Researcher: The site centres on a methionine, a long, flexible, oily side chain on one of the target's strands. The target is a DUF306 domain-containing protein from Corynebacterium sp. HMSC074A01, and the binder is a 76-residue helical minibinder.

Target: MLALALPLAACGGDPTWQVVAVHTDPAVPGALLADAAGLANFHISETELDGNTACADLQASIRTEDNTFTIDEVEVGAPGDCEGGARHVHEQLTSILVPGAQFRTEQLTDTELLWTSTEDTVEPPSVRLMSL

Starting binder: NLEEERREIREELMARLIIIMKSMKKGVNLEKIEKWFEYIEKKLEEYGFYDENDPLYQMYKRAKERFEQLKKEAEQ

Co-folded model of the target and the binder:
Amino acid sequence: MLALALPLAACGGDPTWQVVAVHTDPAVPGALLADAAGLANFHISETELDGNTACADLQASIRTEDNTFTIDEVEVGAPGDCEGGARHVHEQLTSILVPGAQFRTEQLTDTELLWTSTEDTVEPPSVRLMSL
Amino acid sequence: NLEEERREIREELMARLIIIMKSMKKGVNLEKIEKWFEYIEKKLEEYGFYDENDPLYQMYKRAKERFEQLKKEAEQ
């Protein structure tokens, strides 16, 4: 595949994906609480996943194949003094964004992205995001 | 179950509206904002969130009013 890289904003203008829901445990509601809204976000490329868990910086190297990405390495910064909904979503995200985890990606609309774990379970973990 | 589903979508819409309010400022891409509201409005209709005393609907109204003001300012 040949990619002609004119000075296109698309190459340098990757959207910021804001987390709006995280599903990890079917017994726990997935929607972000009000005090976490806007604090958890990511940029994702073919090789990197970088962002913030609401409590900490997260940087990951990934491998992308078709509609999936696999996490190779993850570094999570110190969470600082966070609590409430921010701490909750931080714990959810760090529990599923781990080395070896694989997610199928689905861009539902121009502004809607869904990551679903490829685990073979009844309710696999998922992250729902909206673009800024 | 349906009650749990409705509660989850309500919480998601609340989070989205908060993000939208923080993101609306002069110079923002109006087409993108329109798409943000398109999703919200579809879900409000789908789940019947029309109660004027409901904090969700009140937040939506405030966000939509601010968006209309931004559109007016951009036309001038």

How do they meet?

Modeller: The binder's first helix crosses that methionine, Met130, and reaches the target's Val20 and Ala37. Its second helix lies by the target's Asp110 to Glu112 and C-terminus. Every structure and outcome here is computed, not measured. Each mutant is compared with the parent, the best design so far.

Researcher: What does Y39L do in the second helix?

Modeller: It is expected to help. Tyr39 rests against the target's Glu112, whereas leucine makes no lasting contact. The binder's Ile20 now meets Met130 and its Trp36 meets Thr111 and Glu112, though Ile19 leaves Gly38. Removing the ring may let its neighbours settle closer. Leu39 is carried forward.

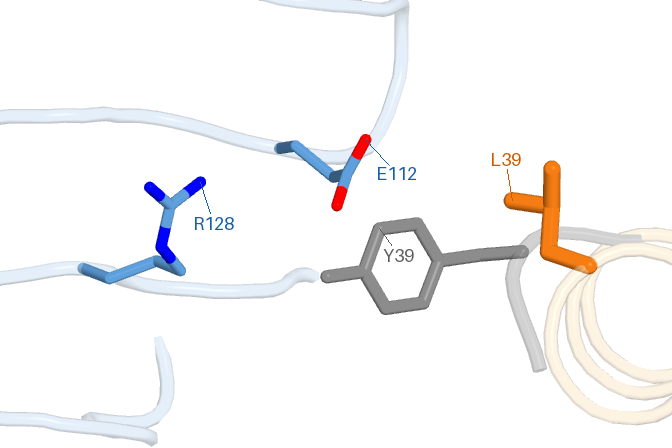
Y39L near target Glu112 and Arg128, with the old side chain gray, the new one orange and target residues blue. Here and below, any dashes link polar atoms that lie close in one sampled model; the discussion ignores those that don't recur across predictions.

Researcher: And I19F, in the first helix?

Modeller: That is a large predicted loss. Ile19 nestles among the target's Gln18, Ala37 and Met130, and with phenylalanine the binder cannot be placed reliably. The rigid ring is probably too bulky.

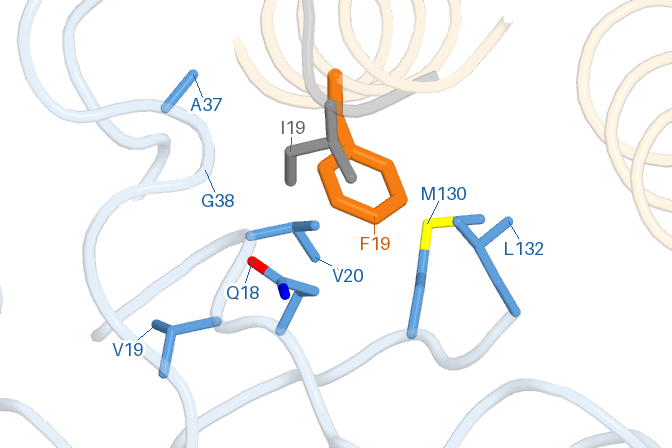
I19F among target Gln18, Ala37 and Met130.

Researcher: What about reversing a charge with E12R?

Modeller: It comes out far behind in the prediction. Glu12 touches the target's Val20 and forms a salt bridge with Arg128. The mutant has no dependable placement, plausibly because two arginines repel.

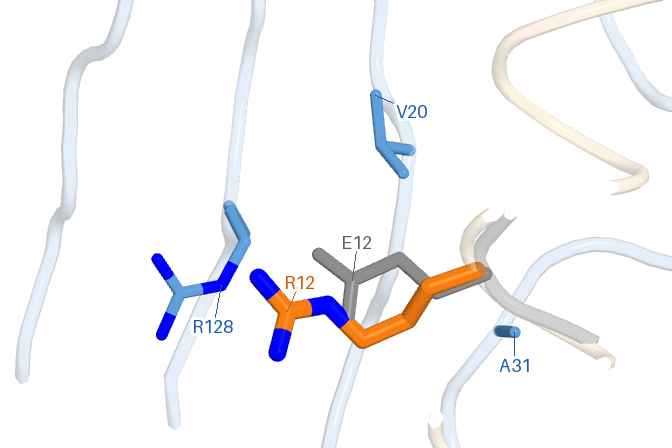
E12R overlaid on the parent's pose, near target Val20 and Arg128.

Researcher: How does A15D fare?

Modeller: It is computed to be strongly unfavorable. Ala15 grazes the target's Val20, Leu32 and Ala37, and aspartate leaves the docking uncertain. A charge among these nonpolar groups would likely shed water without gaining a partner.

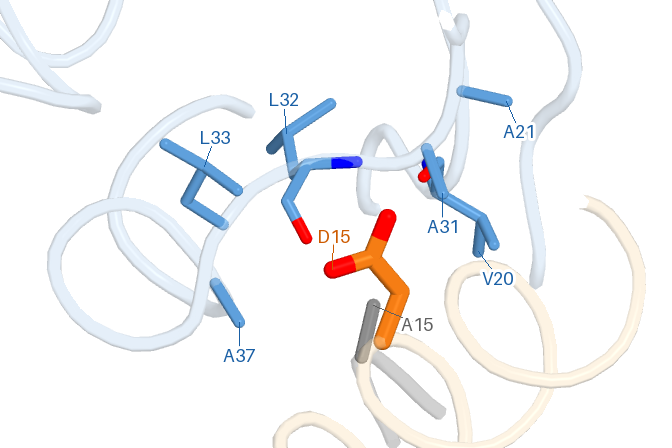
A15D overlaid on the parent's pose, near target Val20, Leu32 and Ala37.

Researcher: What about E11D?

Modeller: It outperforms the parent in silico. Glu11 skims the target's loop at Pro29, Ala31 and Leu32, while the shorter aspartate only brushes Ala31. These faint contacts don't explain the gain. Asp11 joins the parent.

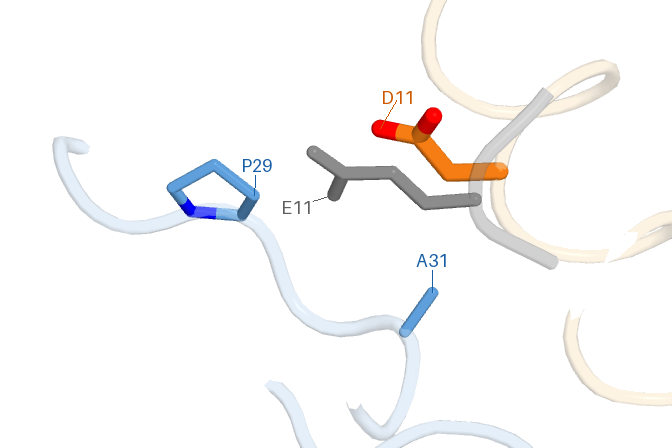
E11D beside target Pro29 and Ala31.

Researcher: And W36N, in the second helix?

Modeller: A predicted gain. Trp36 lies against the target's Thr111, Glu112 and Met130 and hydrogen-bonds to the Ser131 backbone. Asparagine keeps that bond and the Met130 contact with much less bulk, which may ease the fit. The binder's Leu39 now reaches Glu112, although Glu12 loses its bridge to Arg128. Asn36 is kept.

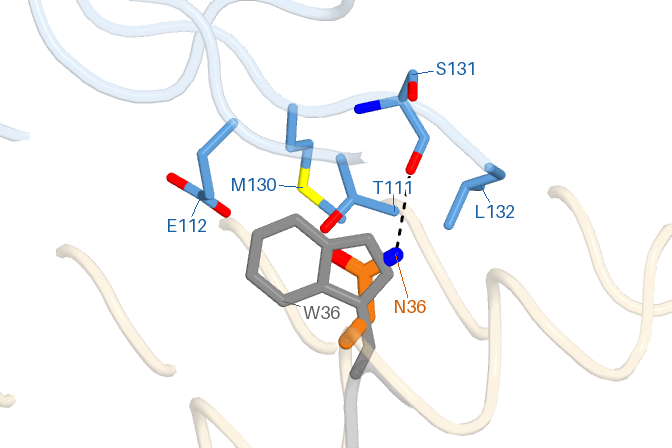
W36N with target Thr111, Glu112, Met130 and Ser131.

Researcher: What happens with R16F?

Modeller: It is expected to hurt badly. Arg16 lies across the target's Val20 and Met130 and pairs with Glu112, despite the nearby positive Arg128. Phenylalanine preserves the nonpolar contacts but cannot form the salt bridge, the likely cost. Elsewhere, the binder's Glu12 regains Arg128, and Asn36 replaces Lys32 against Thr111, apparently without compensating.

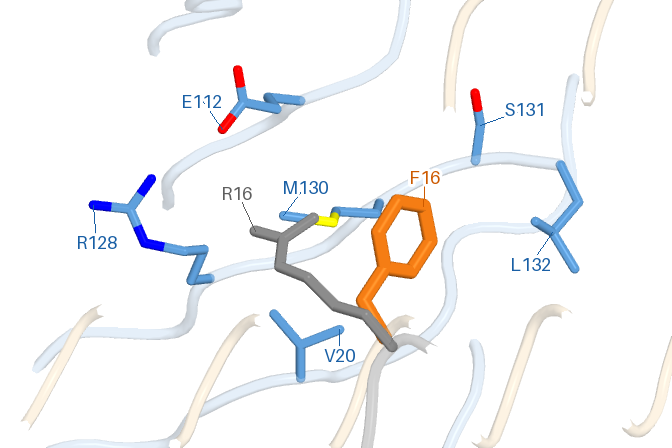
R16F near target Val20, Glu112, Arg128 and Met130.

Researcher: Does E75Q matter, in the third helix?

Modeller: The prediction is essentially unchanged. Neither side chain has a lasting contact with the target, so the parent keeps Glu75.

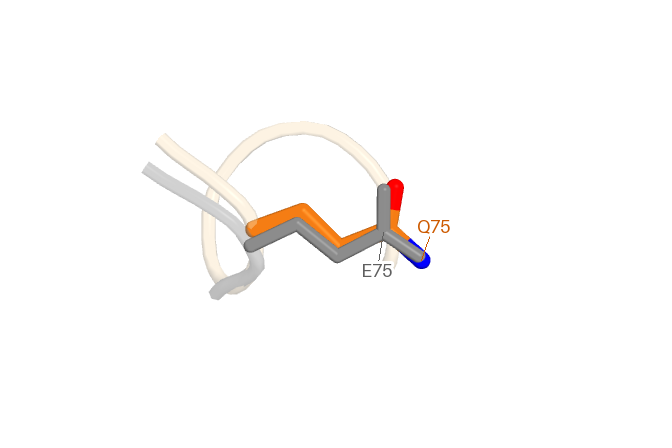
E75Q, with no target residue close enough to show.

Researcher: What about A15V?

Modeller: It comes out level with the parent. Valine sits firmly against the target's Val20, Leu32 and Ala37, where alanine only grazes the latter two. The patch seems to accept a small nonpolar group without rewarding extra contact. Ala15 stays.

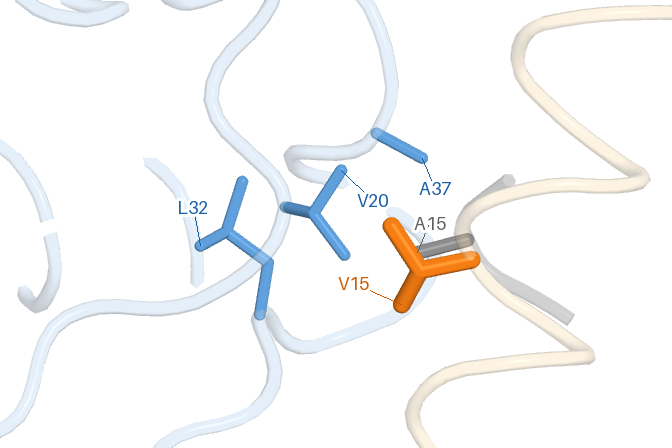
A15V with target Val20, Leu32 and Ala37.

Researcher: And E12K?

Modeller: It underperforms severely in silico. In this parent Glu12 only rests against the target's Val20, yet lysine leaves the binder without a reliable placement. As with arginine, the trouble is probably a positive charge near Arg128, rather than just a missing salt bridge.

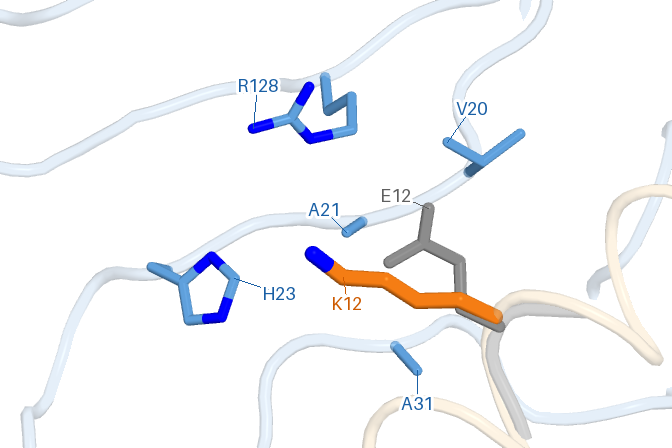
E12K overlaid on the parent's pose, near target Val20 and Arg128.

Researcher: What does K22I do, further along the first helix?

Modeller: It is computed to be highly unfavorable. Lys22 hydrogen-bonds to the backbone of the target's Ala37, which isoleucine's side chain cannot do. The binder docks differently, with Ile22 against Gln18, Gly38 and Leu132. The bond may help hold the helix in register.

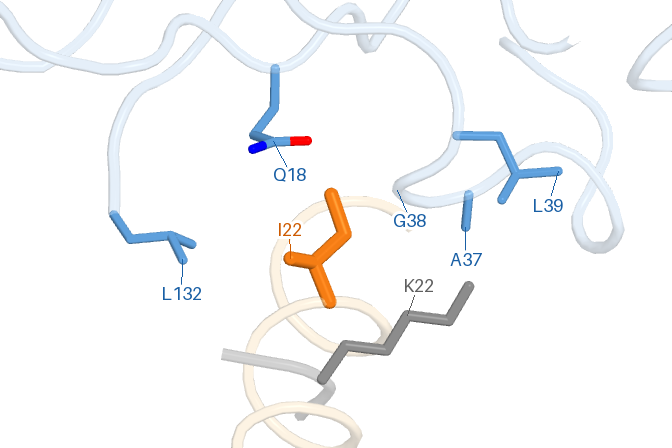
K22I near target Gln18, Ala37, Gly38 and Leu132.

Researcher: How about I19N?

Modeller: The predicted loss is large. Ile19 contacts the target's Gln18, Ala37, Gly38 and Met130, while asparagine holds no contact and the binding arrangement changes. Taken with phenylalanine, this suggests the spot needs both nonpolar character and a suitable shape.

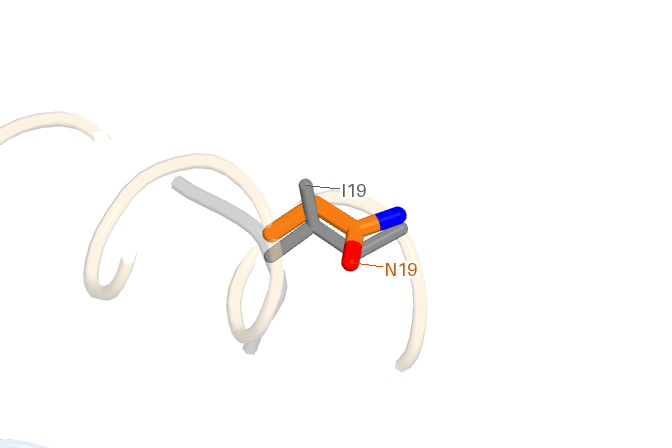
I19N with the parent binder overlaid on the mutant's pose, and no target residue close enough to show.

Researcher: And next door, I20L?

Modeller: The change is computed to be neutral. Both isomers lean on the target's Met130, so the branching seems unimportant here. The parent retains Ile20.

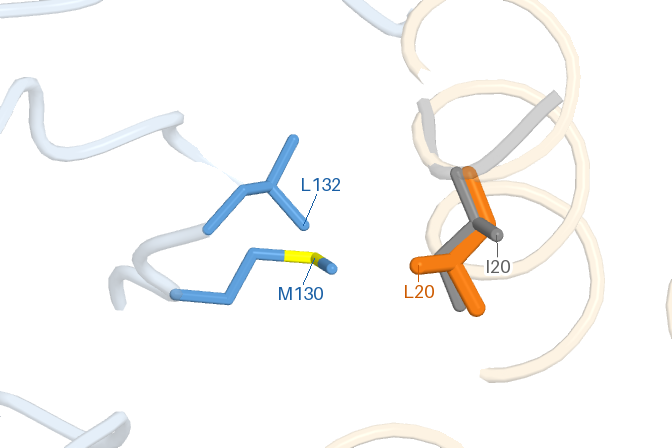
I20L beside target Met130 and Leu132.

Researcher: What about R16W?

Modeller: It falls well behind in the prediction. Tryptophan touches the target's Glu112 and Met130 but gives up arginine's salt bridge and its Val20 contact. The binder's Glu12 gains Ala21 and Arg128, and Leu39 gains Thr109, while Lys32 leaves Thr111 and Asn36 leaves Met130. Both aromatic replacements lack the charge pairing with Glu112, which points to its importance.

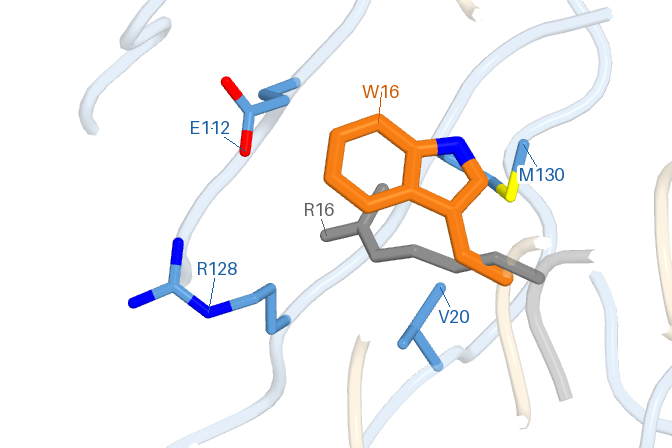
R16W near target Val20, Glu112, Arg128 and Met130.

Researcher: How does L39T compare?

Modeller: It ties with the parent in silico. Leu39 rests against the target's Glu112 and threonine merely brushes it, so that contact appears dispensable. Leu39 remains.

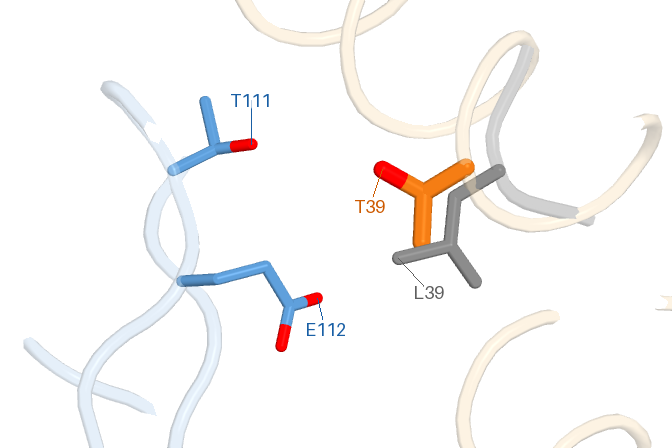
L39T beside target Thr111 and Glu112.

Researcher: And N36L?

Modeller: That is expected to hurt considerably. Leucine loses asparagine's contact with the target's Met130 and its hydrogen bond to the Ser131 backbone, and only skims Leu132. The binder's Ser23 also meets Leu132. Tryptophan and asparagine both supply the bond, so its absence is a likely cause.

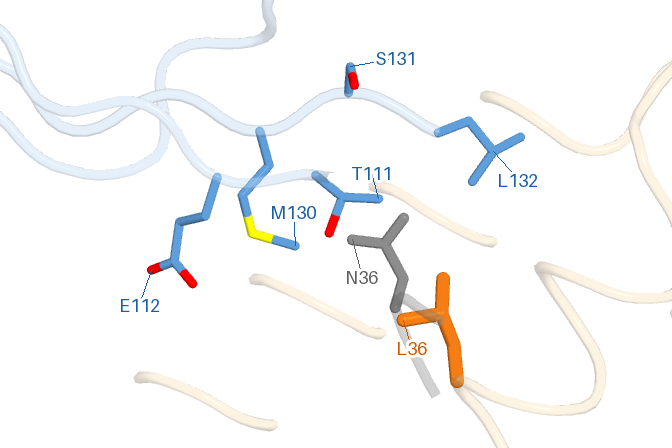
N36L near target Met130, Ser131 and Leu132.

Researcher: What does K35H do?

Modeller: It makes no real predicted difference. Lys35 forms a salt bridge with the target's Asp110 and touches Thr111. Histidine only grazes them, while the binder's Ser23 gains Leu132. This bridge seems to matter little, and Lys35 stays.

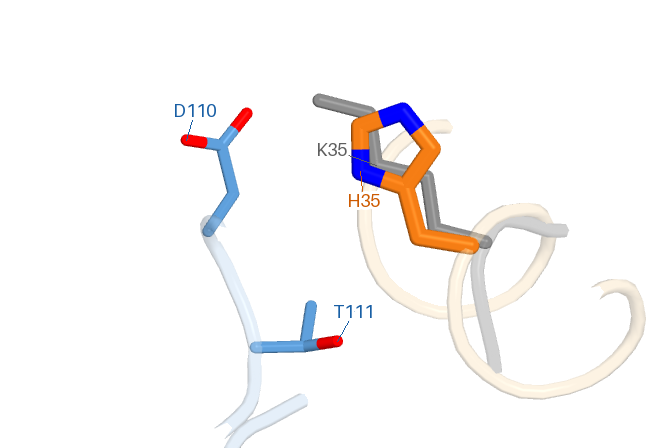
K35H beside target Asp110 and Thr111.

Researcher: Which design is best overall?

Modeller: The one carrying Y39L, E11D and W36N. It comes out far ahead of the start in the prediction, with a confidently modelled interface.

Final binder: NLEEERREIRDELMARLIIIMKSMKKGVNLEKIEKNFELIEKKLEEYGFYDENDPLYQMYKRAKERFEQLKKEAEQ

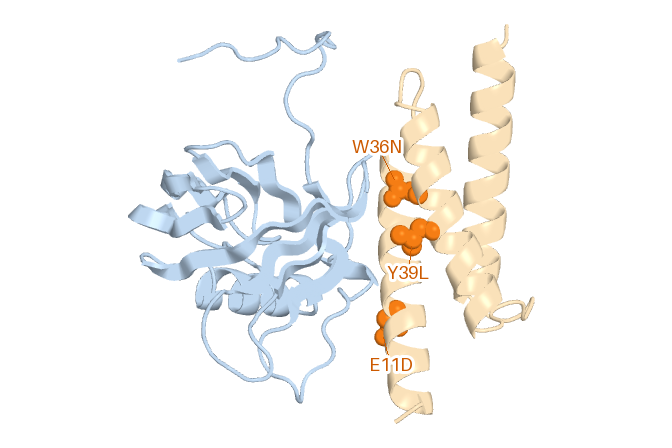
The final complex, with the target pale blue, the binder pale orange and the mutated side chains as orange spheres.

Researcher: So what does this target want from a binder?

Modeller: The predictions favor a compact nonpolar core held in place by polar contacts. In the first helix, that means Ile19 between the target's Ala37 and Met130, Arg16 paired with Glu112, and Lys22 bonded to the Ala37 backbone. In the second, it means a side chain at 36 that hydrogen-bonds to the Ser131 backbone, preferably asparagine.

They also favor glutamate at binder position 12, aspartate over glutamate at 11, and something smaller than tyrosine at 39. Alanine or valine suits 15, isoleucine or leucine suits 20, and 35 tolerates histidine. The binder's Glu8, Ile18 and Lys32 also contact the target, but their contributions are untested.

The predictions argue against a positive charge at 12, aspartate at 15, aromatic rings at 16 or 19, asparagine at 19, and aliphatic replacements that remove the hydrogen bonds at 22 and 36.